# Substitutions in a nanobody designed against thymidine kinase

The target is thymidine kinase: MAQLFFRYGAMSSGKTIEILKVAHNYEAQGRKIALMTSGLDNRSGVGTVASRIGIHRKAIPITEEMDLFEYIKEMNNHDLADGDGKLACVLIDEAQFLKRHHVLECAKIVDEFNIPVMTFGLKNDFQNHLFEGSENLLIFADKIEEMKTICHYCGHKATMNLRINNGKPVYEGEQVQIGGDESYYPVCRYHYFHPNVVR

The starting nanobody, numbered sequentially along its chain: QVQLVESGGGLVQAGGSLRLSCAASGFTLSRYDTWWYRQAPGKEREWVAAIFWVRGDTWYADSVKGRFTISRDNAKNTVYLQMNSLKPEDTAVYYCNVYDQPIGAGGAEYWGQGTQVTVSA

Predicted starting complex, target first:
Amino acid sequence: MAQLFFRYGAMSSGKTIEILKVAHNYEAQGRKIALMTSGLDNRSGVGTVASRIGIHRKAIPITEEMDLFEYIKEMNNHDLADGDGKLACVLIDEAQFLKRHHVLECAKIVDEFNIPVMTFGLKNDFQNHLFEGSENLLIFADKIEEMKTICHYCGHKATMNLRINNGKPVYEGEQVQIGGDESYYPVCRYHYFHPNVVR
Amino acid sequence: QVQLVESGGGLVQAGGSLRLSCAASGFTLSRYDTWWYRQAPGKEREWVAAIFWVRGDTWYADSVKGRFTISRDNAKNTVYLQMNSLKPEDTAVYYCNVYDQPIGAGGAEYWGQGTQVTVSA
Repeated sequence: MAQLFFRYGAMSSGKTIEILKVAHNYEAQGRKIALMTSGLDNRSGVGTVASRIGIHRKAIPITEEMDLFEYIKEMNNHDLADGDGKLACVLIDEAQFLKRHHVLECAKIVDEFNIPVMTFGLKNDFQNHLFEGSENLLIFADKIEEMKTICHYCGHKATMNLRINNGKPVYEGEQVQIGGDESYYPVCRYHYFHPNVVR
Repeated sequence: QVQLVESGGGLVQAGGSLRLSCAASGFTLSRYDTWWYRQAPGKEREWVAAIFWVRGDTWYADSVKGRFTISRDNAKNTVYLQMNSLKPEDTAVYYCNVYDQPIGAGGAEYWGQGTQVTVSA
């Protein structure tokens, strides 16, 4: 029985590398997958899944209006050659940016087509509020898994992302900031509130 | 034998228009995503526009939105890039790229050899 997965982690948790690894494993078995992204940054091209180490793949961009169930239905209706003649998996990067209806459509893909849907993204924004996609995936996914990452300052588990602008921490602002000189670092709760403090 | 051939480039004055063509032989374009890229001398190749085979959705780089239109003619196995209100900064070699979606075995990426577009001031 296919399932809806939500795998989340702070920045640098290896989620994009895991997505690309899963895609590679299906390719090696002669199977077809749909790679999609809800990402907002299109500097490398619209619909790109890219790791911090420079590995990237073209992907299907998800828009607010897009019906994911109908999109996958249309794709799966064509002769996909080899294997069982249908998509083996749907992989979604940047899943925190999905709308509630997208999450419900992912569940419908699983339930009606028996195709696993694996979503990857952040849980909480830099102010520690839930993203809409993440909130709904925490409700509707069958499997929820945390991907471990290490605090930038101390090496303990990171659960938060610290936004830095011009060398200074930023604790307020828009949930999403496109462009500019901001950096995000994975941090534990202590170092979220006490950056650069050596313990 | 699989080939992508771009055509329709040339010299045009600023404010003018050109239509580029990307014609495929040896495979059917309607089952692949098609992308246009461009590369100016001394610069990195940059994305311009895309048309996706499922539903025919189109996407454009911010620098060309409202001026360029990508389209597909399945009967001619050809993708077009209509370029209007051309500017000198649009001067580049334009490349057609075909990408296999969904991703999987036999997945292919094909590039054409490019067509030169020169926009004079």

All structures and binding outcomes here are computed, and none has been measured experimentally.

## 1. W35S, R55H and Q101M

Do W35S, R55H and Q101M together improve, impair or maintain binding?

Prediction: They likely impair it greatly.

In the starting binder, W35 (CDR1) rests against target K58, R55 (CDR2) against target Y71, and Q101 (CDR3) against target I60. The variant cannot be placed reliably. Losing tryptophan's broad surface may matter, but the substitutions cannot be judged separately.

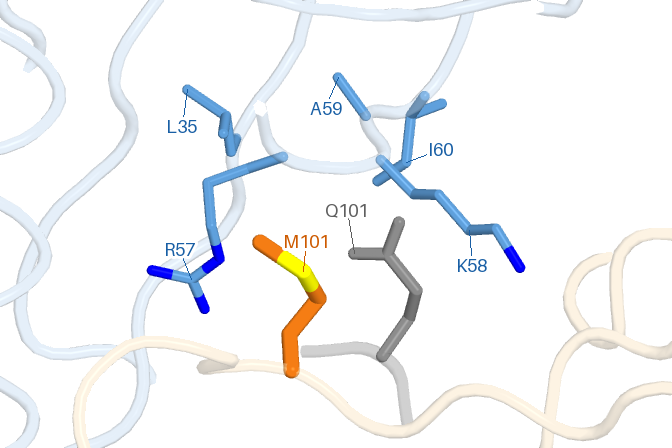
Q101M, overlaid on the earlier pose near target R57, K58 and I60, with the old side chain gray, the new orange and target residues blue. Throughout, dashed lines are the polar contacts of just the one model drawn; the discussion ignores those that don't recur across predictions.

## 2. W59V

If you tried W59V in CDR2, what would you anticipate for binding?

Prediction: A steep decline.

Binder W59 covers target V46, P61 and T63. With valine, no convincing complex forms, perhaps because this design depends on the ring's reach.

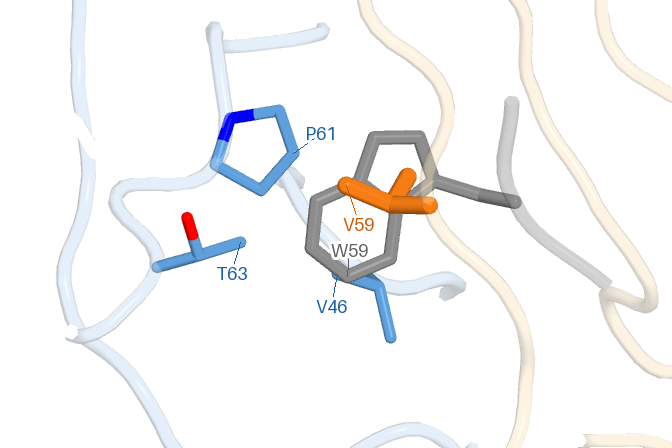
W59V beside target V46, P61 and T63.

## 3. W59Y and I103W

Does the W59Y, I103W variant outperform the starting design?

Prediction: No, it underperforms badly.

Besides shrinking the ring at 59, this enlarges binder I103 in CDR3, which touches target E27, I33, L35 and R57 and forms a backbone hydrogen bond with I33. No dependable pose emerges, and either substitution could be responsible.

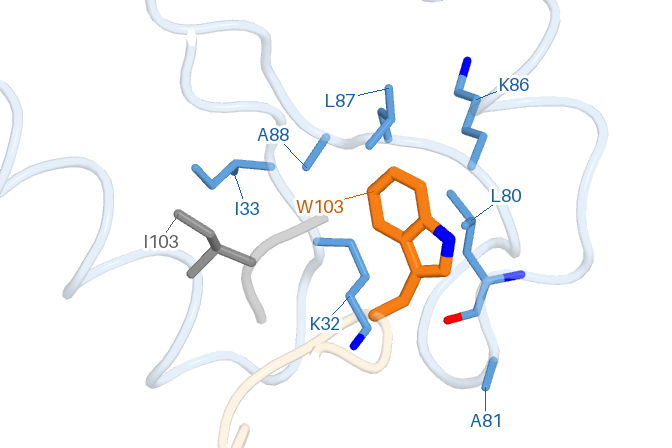
I103W, overlaid on the earlier pose near target K32, I33 and L87.

## 4. R55L and D57Y

Does the R55L, D57Y variant hold the target more tightly?

Prediction: Seemingly yes.

In CDR2, L55 keeps arginine's contact with target Y71 and adds E74. Binder D57 only grazed Y71, whereas Y57 lies against both Y71 and target M66. Uncharged side chains plausibly suit this greasy patch, although binder D100 loses its salt bridge to target K32. Both substitutions carry forward.

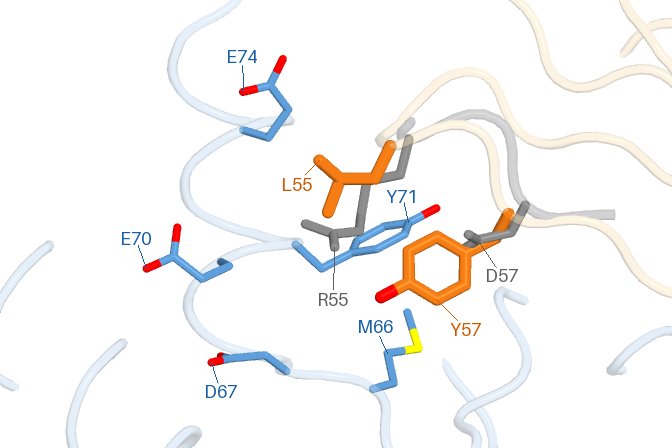
R55L and D57Y near target M66, Y71 and E74.

## 5. Q101S

For binding, is Q101S an improvement or a regression over the best design so far?

Prediction: Neither; it performs on par.

Serine still touches target I60, suggesting that glutamine's length is dispensable, though binder P102 loses contact with target L87. The substitution is not kept.

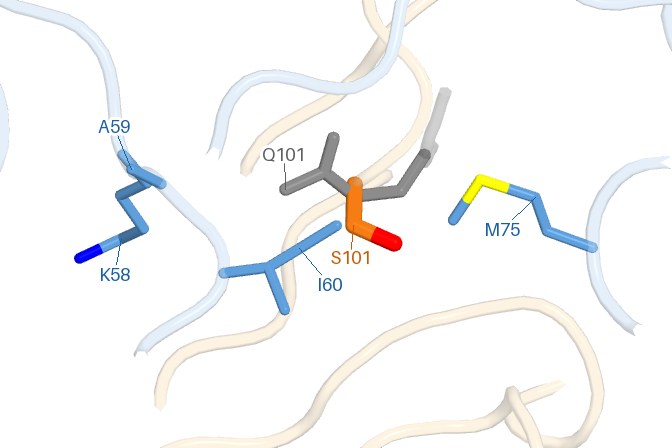
Q101S near target K58, I60 and M75.

## 6. G107P

Is G107P a gain-of-affinity substitution?

Prediction: No, it reduces affinity.

Neither residue at this CDR3 position makes steady target contact, but binder P102 comes away from target M75, L80 and L87. Proline's restricted backbone may reshape the loop.

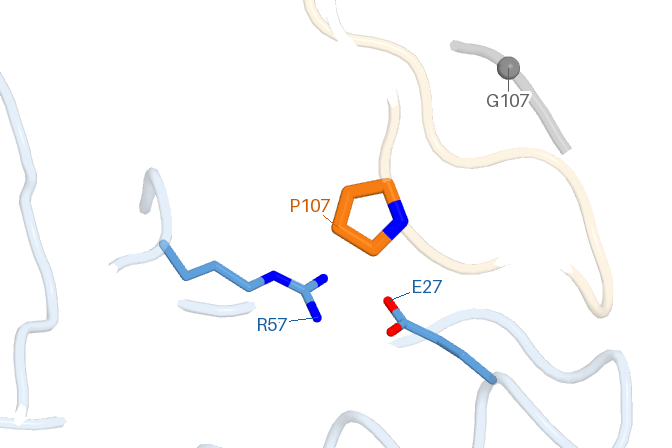
G107P near target E27 and R57, with the old binder overlaid on the new pose.

## 7. R31K, W35P and G104H

What do R31K, W35P and G104H together do to binding?

Prediction: They likely impair it.

In CDR1, K31 loses arginine's faint contacts and P35 loses tryptophan's hold on target V46 and K58. In CDR3, H104 only brushes the target, as glycine did. The pose shifts, adding CDR2 contacts but breaking binder N97's hydrogen bond to K58. Weaker support around that lysine is one possible cause.

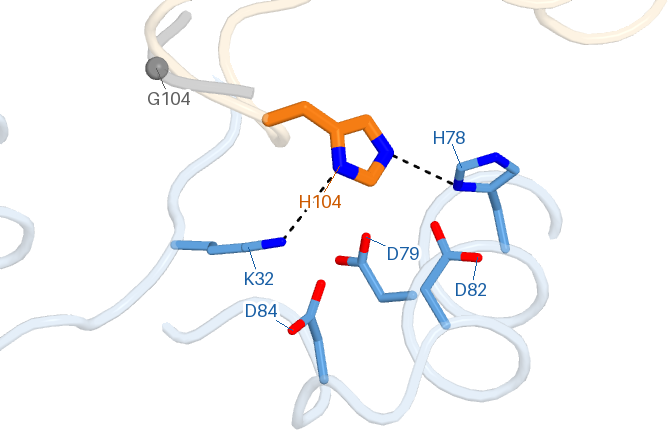
G104H near target K32, H78 and D79, with the old binder overlaid on the new pose.

## 8. F52H

What binding outcome would you expect from F52H?

Prediction: A large decline.

Binder F52, in CDR2, sits against target I60 and P61. Histidine is smaller and more polar, probably a poor match for these hydrophobic residues, and the variant finds no reliable pose.

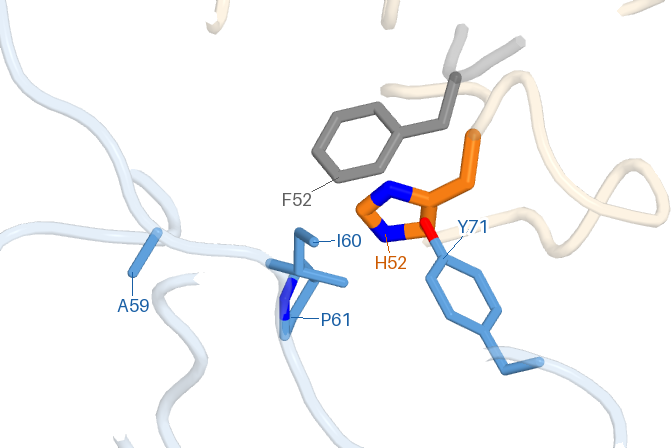
F52H beside target I60 and P61.

## 9. F52H and Y99E

Does F52H combined with Y99E outperform the best design so far?

Prediction: No, it falls far short.

Binder Y99, in CDR3, leans on target K58. Glutamate could in principle pair with that lysine, but again no credible complex appears. F52H alone had this effect, so Y99E's own contribution is unknown.

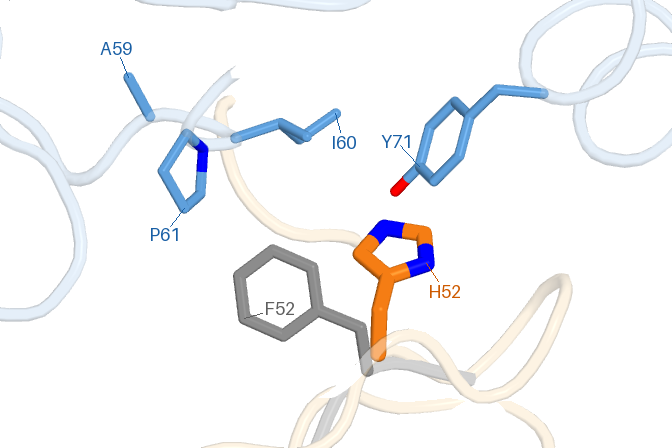
F52H in this variant, near target I60, P61 and Y71.

## 10. W59V, Q101S and P102H

Do W59V, Q101S and P102H tighten the binder's grip?

Prediction: Seemingly yes.

V59 retains tryptophan's contacts with target P61 and T63, while S101 leaves target I60 and skims I33. H102 keeps proline's contacts with target K32 and M75, gives up L80 and L87, and hydrogen bonds to D79.

The pose shifts. Binder R31 gains a salt bridge to target D82, and binder Y57 hydrogen bonds to the backbone of target P61 and T63, while binder I103 lets go of target E27 and I33. W59V fared badly in the starting design, so its effect appears to depend on its surroundings. All three carry forward.

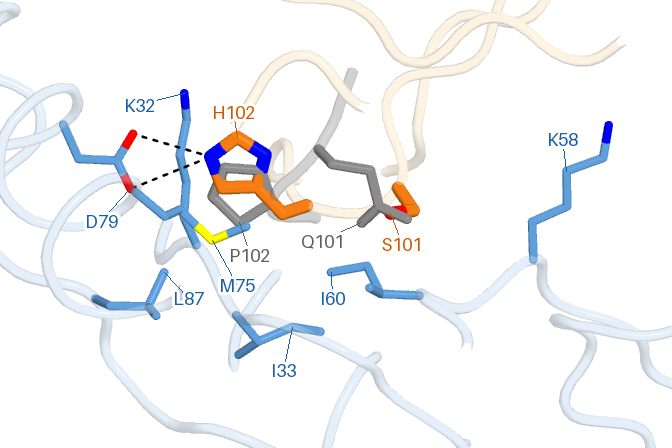
P102H and Q101S near target K32, I33, M75 and D79.

## 11. H102P

Is the reversal H102P an improvement or a regression in binding?

Prediction: A regression.

Proline makes no steady contact, giving up histidine's interactions with target K32, M75 and D79. A new hydrogen bond from binder I103's backbone to target R57 does not compensate. This isolates histidine's value in the current design, plausibly because it can both pack and donate a hydrogen bond.

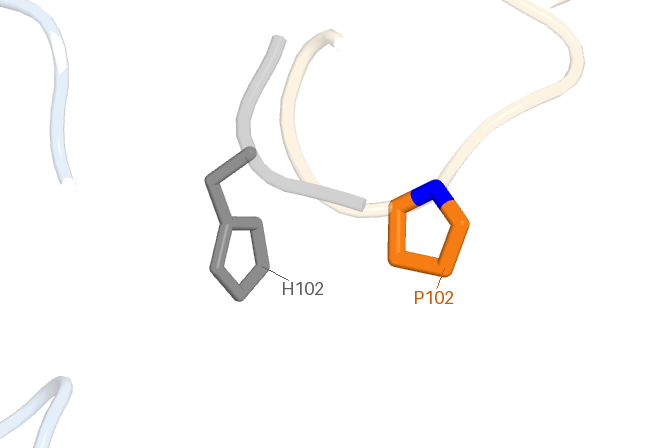
H102P, with the old binder overlaid on the new pose and no target residue close enough to draw.

## 12. G56N

Does G56N raise affinity?

Prediction: Yes, affinity improves.

Neither glycine nor asparagine at this CDR2 position steadily touches the target, so the contacts do not explain the result. G56N carries forward.

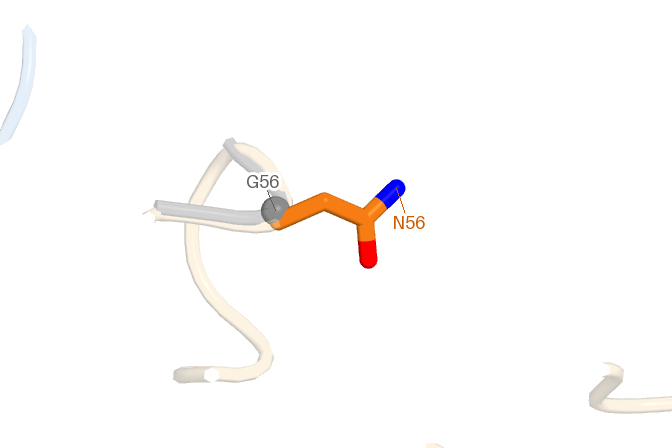
G56N, with no target residue close enough to draw.

## 13. L55N, Y99G and G106S

Do L55N, Y99G and G106S improve, impair or maintain binding?

Prediction: They likely impair it severely.

N55 keeps leucine's contact with target E74 but loses E70. G99 abandons target K58, while S106 in CDR3 just grazes target E27, where glycine had no steady contact. Removing the ring beside K58 is a plausible cause, though it is not tested alone.

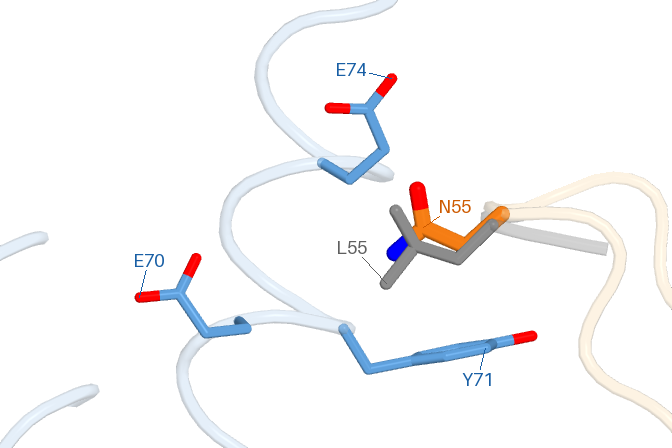
L55N near target E70, Y71 and E74.

## 14. I103S and E109D

What would you anticipate for binding with I103S and E109D?

Prediction: Essentially no change.

Binder I103 has no steady contact by now, and serine only brushes target E27 and K32. Shortening binder E109, also in CDR3, breaks its salt bridge to target K58. New hydrogen bonds from binder Y99 and H102 to the target backbone may offset that loss. Neither substitution is kept.

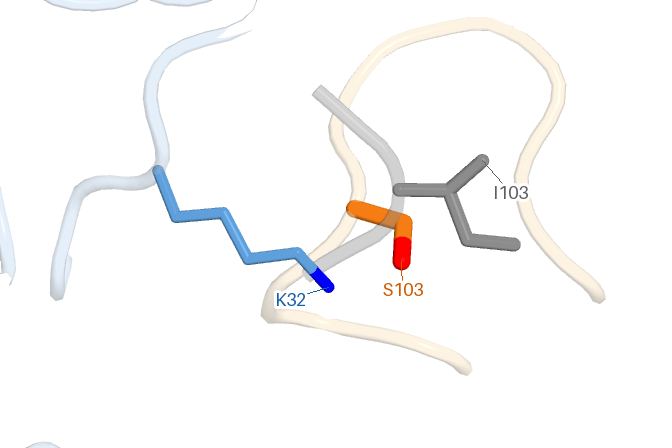
I103S near target K32.

## 15. V54A, Y57R and G106P

Does the V54A, Y57R, G106P variant outperform the best design so far?

Prediction: No, it underperforms.

In CDR2, A54 keeps target Y71 and E74 but loses M75. R57 preserves much of tyrosine's network, yet loses target I60 and the hydrogen bond to T63's backbone. Position 106 still lacks steady contact, and binder V59 leaves target P61 and T63. Thinner hydrophobic packing may explain the decline.

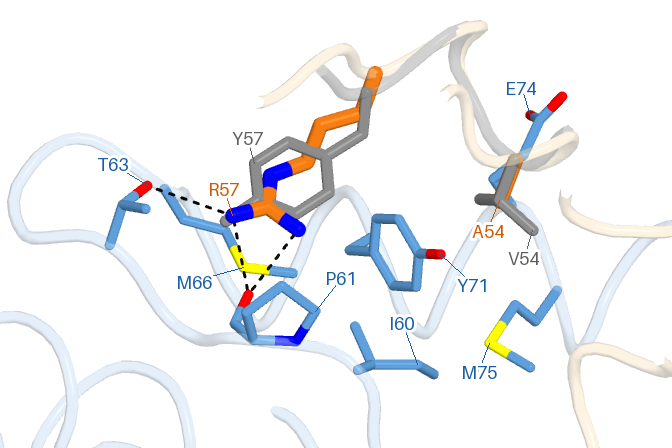
Y57R and V54A near target I60, T63, Y71 and M75.

## What this target wants

The best design overall is variant 12, carrying R55L, G56N, D57Y, W59V, Q101S and P102H. It has a confidently modelled interface and is predicted to bind far better than the start.

Its sequence: QVQLVESGGGLVQAGGSLRLSCAASGFTLSRYDTWWYRQAPGKEREWVAAIFWVLNYTVYADSVKGRFTISRDNAKNTVYLQMNSLKPEDTAVYYCNVYDSHIGAGGAEYWGQGTQVTVSA

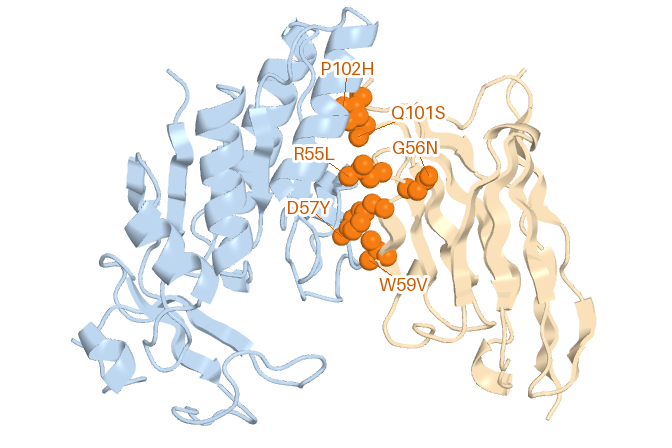
The final complex, with the target pale blue, the binder pale orange and side chains that differ from the start as orange spheres.

The predictions favor a largely hydrophobic CDR2 over target I60, P61, M66, Y71 and M75. Binder F52 has the clearest support, while V54, L55 and a Y57 that both packs and hydrogen bonds are supported only by combined changes. N56 helps for reasons the contacts do not reveal.

Around target K58, the favored design keeps aromatic W35 and Y99, hydrogen bonds from Y37 and N97, and a possibly dispensable salt bridge from E109. Elsewhere, binder H102 is preferred to proline beside target K32 and M75, and binder R31 supplies a positive charge for target D82.

The predictions argue against histidine at binder position 52, proline at 107 and, less directly, removing the rings at 35 or 99. Position 101 tolerates serine, but valine at 59 fares well only alongside other changes.